The target is a bacterial DUF1871 family protein.

Target sequence: MDEEQIEKIMRVLSDWNPLGERAVSIDDLDGYRTEAIDMIFHFSMSHTFNNTLNIVRAILNEAFNLSLSKDECAEPSRKILEIIRNK

Starting binder: NDLAGLGPEEREEVIEAKRREWRAAKKVFLHALFRLVVGLQRGLPRATLARRAARAQAAYANFRRVVPETGFSMSPVHRIHHEEAVRYFNQ

The two are predicted to dock like this:
């Protein structure tokens, strides 16, 4: 676990931007840094894509009261899993 | 029933305020935990690690207090999150 992994995950989340325009009204969003750290602490090298998908979806929906579907989270979760596996 | 007697708009405002408080407590905890983990990986002095561990433990205790009292259910994901944190406190 290191800052580089956090920054890469932040870039994935920011490029996707599931909050859309709400992002500007969230104090201390900081490029989704809190959520990226939260995701890293939940993941291990043995996690499956489906487990990664469920974690990403749950963290964001609970943090921001979103209703993200599994389909919406699929590509970002694939990218995040690769980052956590040191890609 | 803490939300009983509130209109829909007032109820949503209370829920959002509790969500913000919960996320702020989680932010403090996760950042303190990250600083502790990085310090362990870098082999920082024992006194520095002890101070970072104490700060992370205090932030964790506050985060636990906020979550149970706000009525937000803890998903299985967040339960694992808490269990992982305890492992780092004992380093």
């Amino acid at each position: 676990m290191d800052e580089e992994q956090i920054e890469k995950i932040m870039r994935v989340l920011s490029d996707w931007n599931p909050l859309g325009e709400r992002a500007v009204s969230i104090d201390d969003l900081d490029g989704y840094r809190t959520e990226a750290i939260d995701m890293i602490f939940h993941f291990s090298m043995s996690h499956t894509f489906n487990n990664t998908l469920n974690i990403v979806r749950a963290i964001l929906n609970e943090a921001f009261n979103l209703s993200l579907s599994k389909d919406e989270c699929a590509e970002p979760s694939r990218k995040i899993l690769e980052i956590i596996r040191n890609k | 029933n803490d939300l009983a007697g509130l209109g829909p708009e007032e109820r949503e405002e209370v829920i959002e305020a509790k969500r913000r408080e919960w996320r702020a407590a989680k932010k403090v905890f996760l950042h303190a935990l990250f600083r502790l983990v990085v310090g362990l990986q870098r082999g920082l002095p024992r006194a520095t690690l002890a101070r970072r561990a104490a700060r992370a433990q205090a932030a964790y205790a506050n985060f636990r207090r906020v979550v149970p009292e706000t009525g937000f259910s803890m998903s299985p994901v967040h339960r694992i999150h808490h269990e992982e944190a305890v492992r780092y406190f004992n380093q």

All structures and binding effects here are computed predictions, not experimental measurements.

What does L30I do in the binder's first helix, where leucine rests against target D38 and F41?

Prediction: Computed binding goes down sharply, and the binder cannot be placed with confidence. Isoleucine branches nearer the backbone, which may suit this helical site less well.

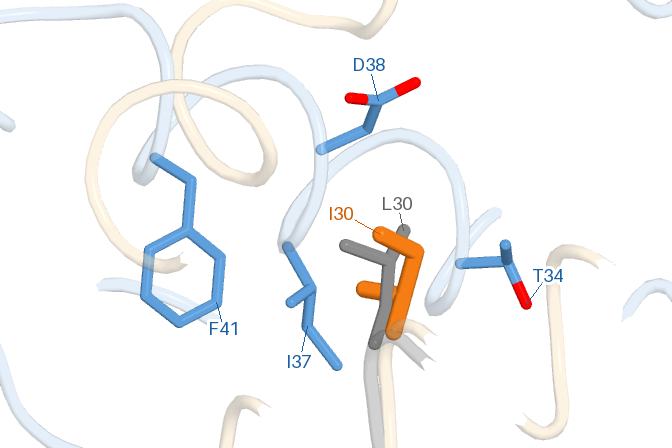
L30I overlaid on the earlier pose, with the old side chain gray, the new one orange, and target T34, I37, D38 and F41 blue. Dashes in these pictures mark polar contacts in a single prediction; the text goes by what most predictions agree on, which may be fewer bonds.

One turn along, binder F34 lies against target M1, D2 and I6. How does F34L fare?

Prediction: It scores far below the starting design, with no reliable binding arrangement. Leucine may be too small to cover the same patch.

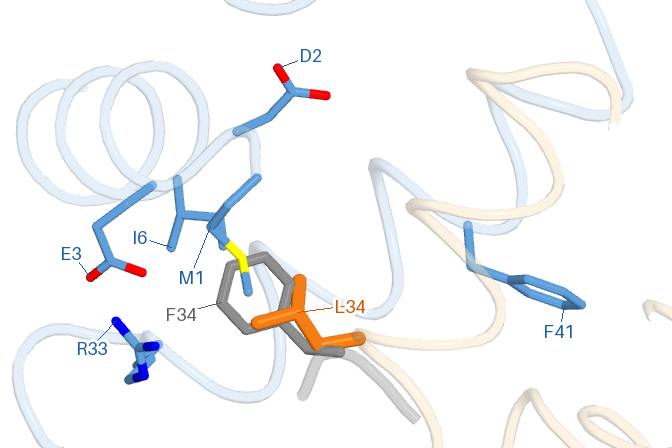
F34L beside target M1, D2, I6 and F41.

What about S73T, at a binder loop position with no lasting target contact?

Prediction: Predicted affinity increases, and this becomes the template, the best design so far, on which further substitutions are made. T73 only grazes target E62. Binder F34 gains contact with target F41, while binder S75 and H78 lose hydrogen bonds to E62, so the benefit may be indirect.

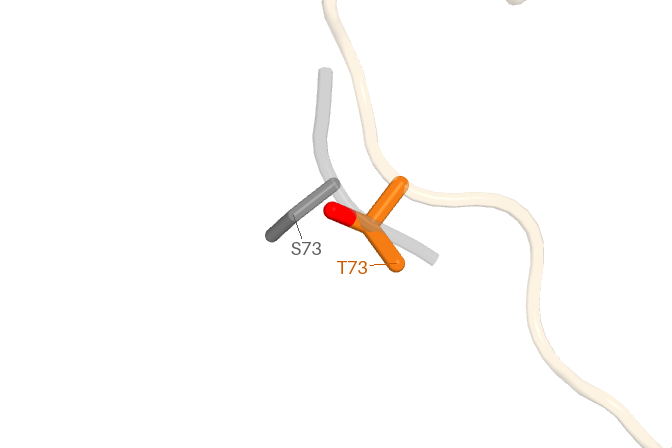
S73T, with no target residue near enough to draw.

In the binder's first helix, H31 hydrogen-bonds to target T34 and touches I37, F34 covers target M1, I6 and F41, and Q41 brushes target M1. What if H31R, F34I and Q41H come together?

Prediction: The modelled interface deteriorates badly, leaving no dependable pose. This step cannot separate the three effects.

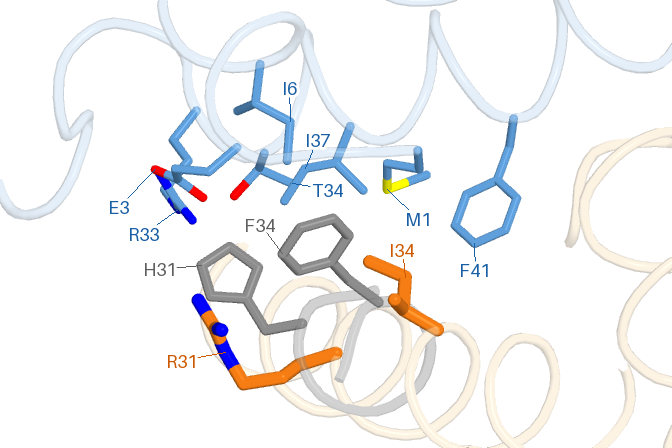
F34I and H31R near target M1, I6, T34, I37 and F41.

Binder K26, in the same helix, forms a salt bridge with target D38. What follows from K26G?

Prediction: Predicted affinity decreases steeply, and the binder's placement becomes uncertain. Glycine removes the positive charge and tends to loosen helices, and either could matter.

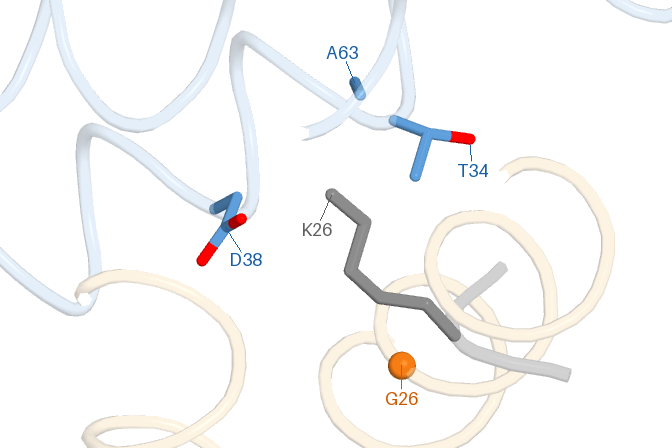
K26G overlaid on the earlier pose, with target T34, D38 and A63.

How does Q41M affect a binder position that only skims target M1?

Prediction: It is far inferior by the score, and no convincing complex emerges. Glutamine's light contact does not explain so large an effect.

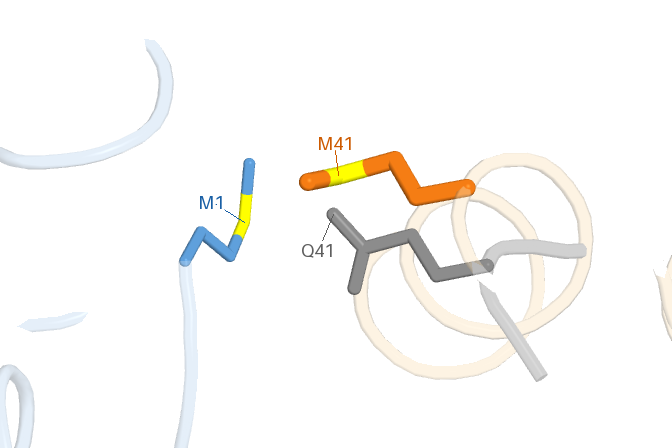
Q41M next to target M1.

Binder L30 leans on target D38 in the template. What happens with L30S?

Prediction: Computed binding goes down a long way. Serine hydrogen-bonds to D38, while binder I80 loses contact with target M45. A polar bond apparently cannot replace leucine's nonpolar bulk.

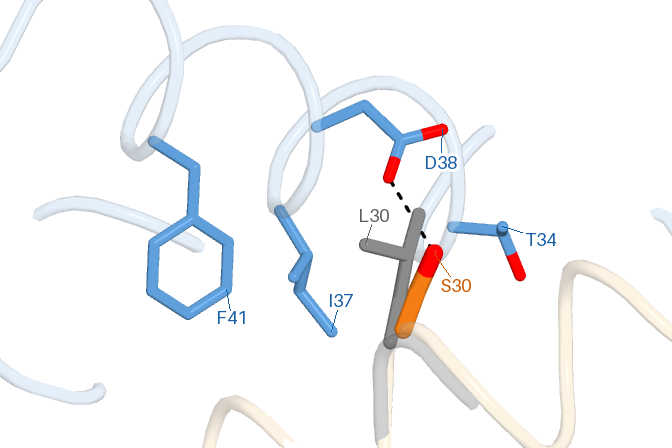
L30S among target T34, I37, D38 and F41.

Binder K26 pairs with target D38, L33 in the first helix touches target F41, and I80 in the third touches target M45. What do K26E, L33K and I80T do jointly?

Prediction: The variant scores far below the template and has no trustworthy pose. An acid facing D38 and a charge beside F41 are plausible problems, though neither is isolated.

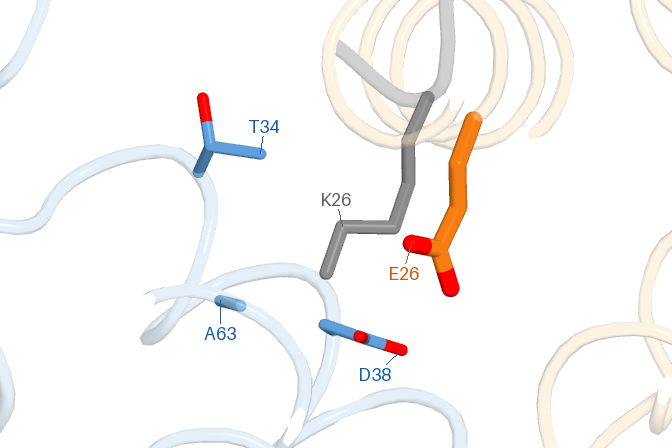
K26E overlaid on the earlier pose, near target T34, D38 and A63.

Does Q41F change things where the binder's glutamine brushes target M1?

Prediction: Predicted affinity decreases greatly. The new ring finds no steady partner, binder F34 loses target F41, and binder R23 trades its bond to target A63 for salt bridges with D28 and E35. The wider interface seems to shift.

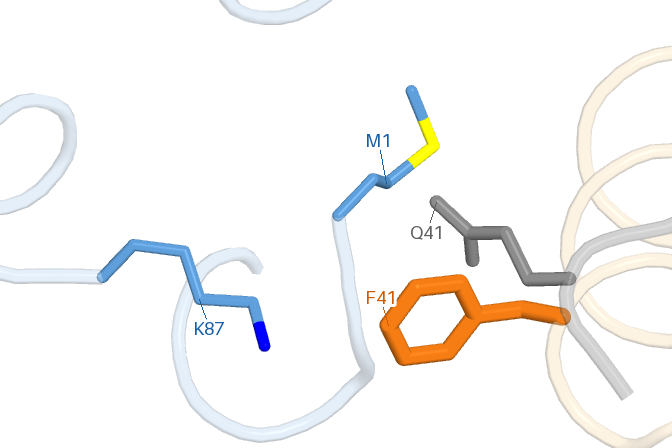
Q41F with target M1 and K87.

Binder R23, in the first helix, lies against target A63 and F64 and hydrogen-bonds to the A63 backbone. What is the effect of R23K?

Prediction: The modelled interface deteriorates markedly. Lysine hardly reaches F64, and binder R19 loses its hold on target E62, F64 and N65. Positive charge alone appears insufficient here.

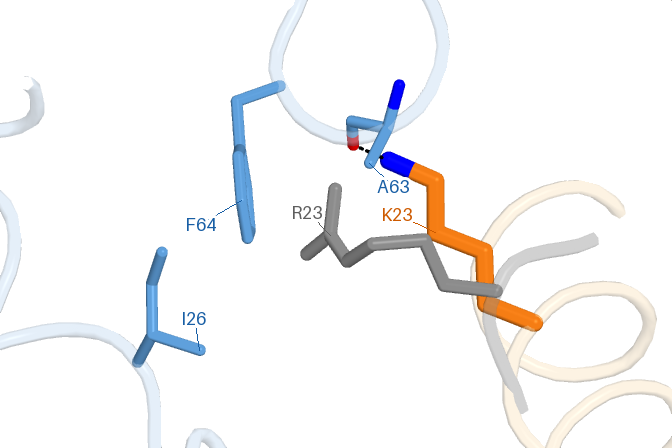
R23K near target I26, A63 and F64.

In the binder's third helix, H81 sits against target F41. How does H81Q compare?

Prediction: Computed binding goes up substantially, and H81Q joins S73T in the template. Glutamine keeps the contact and adds a hydrogen bond to the F41 backbone, which its flexible amide may reach more easily. Binder K27 and T73 also gain hydrogen bonds, to target D28 and E62 respectively.

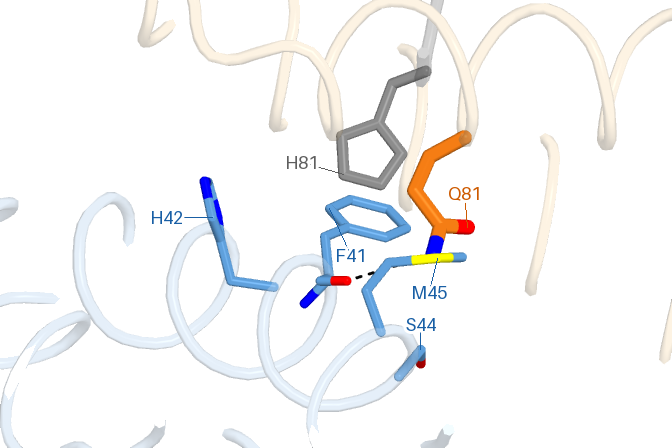
H81Q beside target F41, H42, S44 and M45.

On the binder's first helix, W22 touches target E62 and A63, and L30 touches target D38 and F41. Binder loop residue F72 also meets E62. What comes of W22I, L30I and F72M?

Prediction: The combination is much inferior by the score. I30 touches target T34, I37, D38 and F41, but I22 and M72 make no stable contact. Losing both rings near E62 may contribute, although L30I was also costly alone.

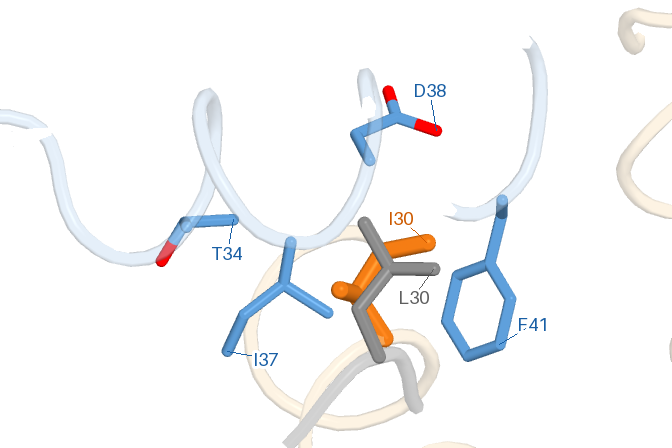
L30I facing target T34, I37, D38 and F41.

And F72L alone, where the binder's loop rests on target E62?

Prediction: Computed binding is essentially unchanged, and the template keeps F72. Leucine only grazes E62, suggesting that this ring's contact contributes little.

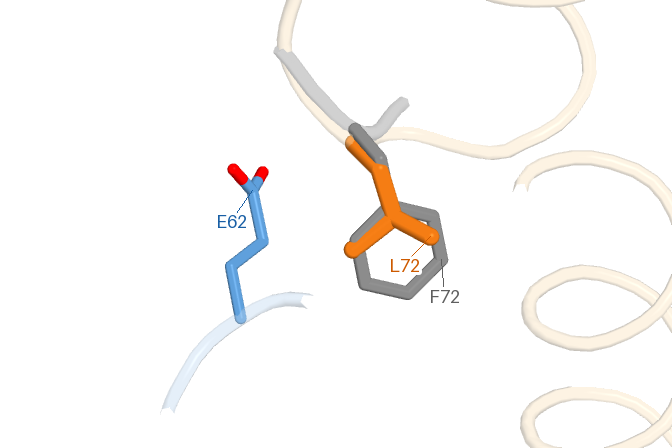
F72L next to target E62.

Binder R23 contacts target A63 and F64, while binder H31 contacts target R33, T34 and I37. In the binder's third helix, H78 hydrogen-bonds to target D38 and touches H42. Where do R23Y, H31E and H78L lead?

Prediction: Predicted affinity increases, and all three enter the template. Y23 lies against target D28, T34, E35 and F64, hydrogen-bonding to E35. E31 forms a salt bridge with target R33, L78 settles against target F41 and H42, and binder E16 pairs with target R22. Charge matching and nonpolar packing may both help, but no single substitution can be credited.

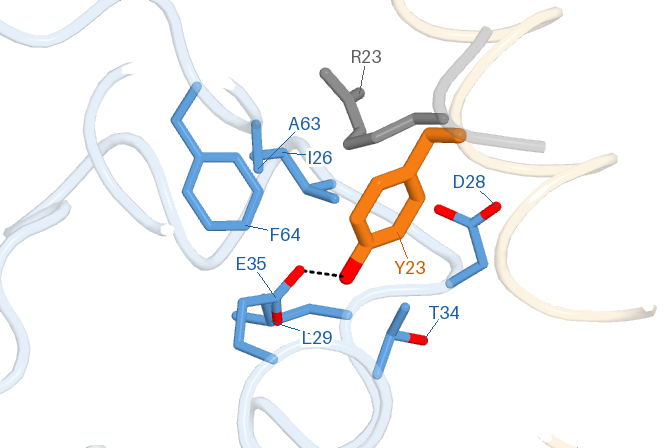
R23Y among target D28, T34, E35, A63 and F64.

Along the binder's first helix, R19 meets target A63 and F64 near the like-charged target R22. Binder L30 and F34 share target I37 and F41, among other contacts. What do R19Y, L30M and F34L bring?

Prediction: This step scores far below the template. Y19 hydrogen-bonds to the backbone of A63 and F64, but neither M30 nor L34 reaches F41. Uncovering that ring is a possible cause, and F34L already fared poorly alone.

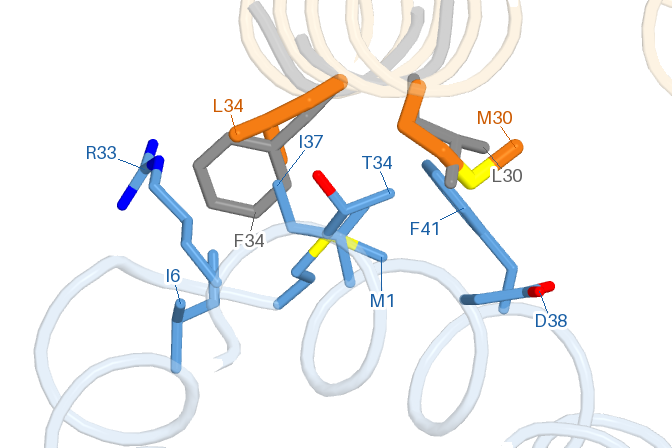
F34L and L30M with target M1, I6, I37, D38 and F41.

Binder K27, in the first helix, now forms a salt bridge with target D30. What does K27F do?

Prediction: Computed binding goes down heavily. Phenylalanine touches target T34 instead, and the salt bridges from binder E16 to target R22 and binder K26 to target E62 also vanish. This acidic target loop probably favors a positive partner.

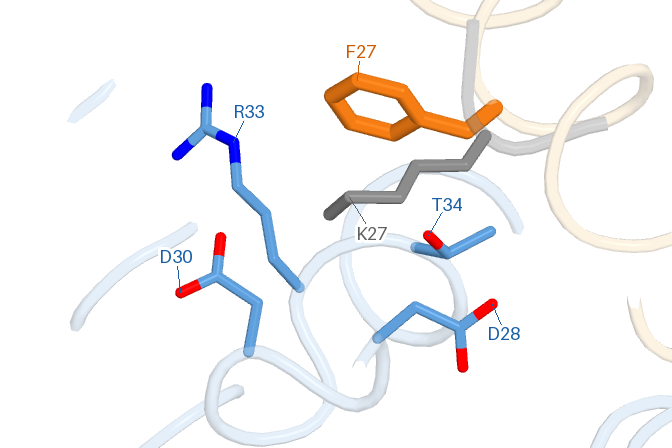
K27F near target D28, D30, R33 and T34.

Binder Q81 rests on target F41 and hydrogen-bonds to its backbone and to target S44. How does Q81I turn out?

Prediction: Predicted affinity decreases. Isoleucine still touches F41 but cannot form either hydrogen bond, which suggests that the amide matters.

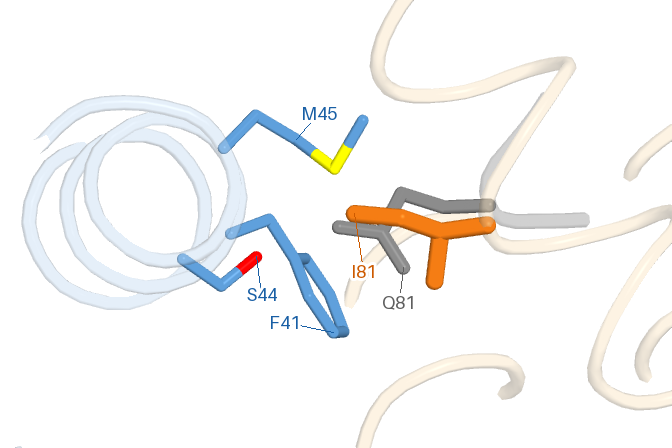
Q81I beside target F41, S44 and M45.

Binder Q41 hydrogen-bonds to the backbone of target M1 in this template. What about Q41N?

Prediction: It scores about level with the template, which keeps Q41. Asparagine only brushes M1, so retaining an amide may matter more than that particular bond.

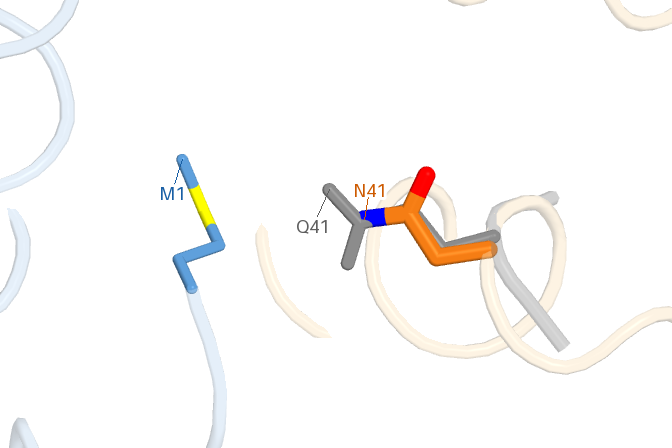
Q41N next to target M1.

The best design overall carries R23Y, H31E, S73T, H78L and H81Q. It scores far above the start, and its interface is predicted with confidence.

Final binder: NDLAGLGPEEREEVIEAKRREWYAAKKVFLEALFRLVVGLQRGLPRATLARRAARAQAAYANFRRVVPETGFTMSPVLRIQHEEAVRYFNQ

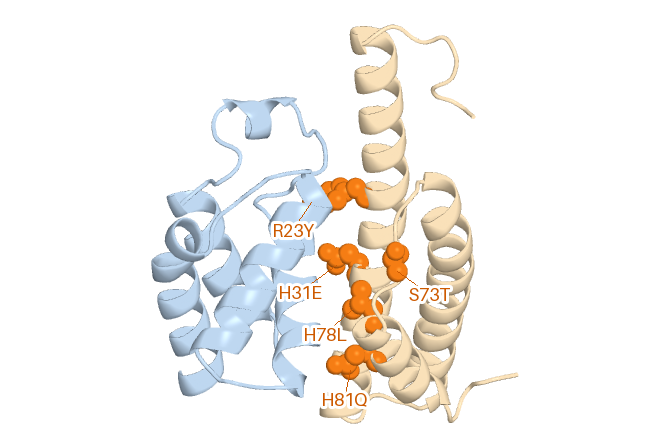
The final complex, with the target pale blue, the binder pale orange and the side chains changed from the start as orange spheres.

What does this target want from a binder? The predictions favor a nonpolar core around target I37, F41 and the N-terminus, supplied by binder L30, L33, F34 and V37. Shape seems to count, since every variant replacing leucine at 30 or phenylalanine at 34 scores far lower.

Around that core, they favor lysines at binder 26 and 27, facing target D38, E62 and D30, and glutamine at 81 to hydrogen-bond with target F41 and S44. Binder Y23, E31 and L78 are favored as a set, offering a hydrogen-bonding ring, an acid for target R33 and more nonpolar cover. Threonine is preferred at binder 73 despite little direct contact.

The models tolerate leucine at binder 72 and asparagine at 41. They argue against removing either lysine, putting lysine at 23, or placing a bulky nonpolar side chain at binder 41.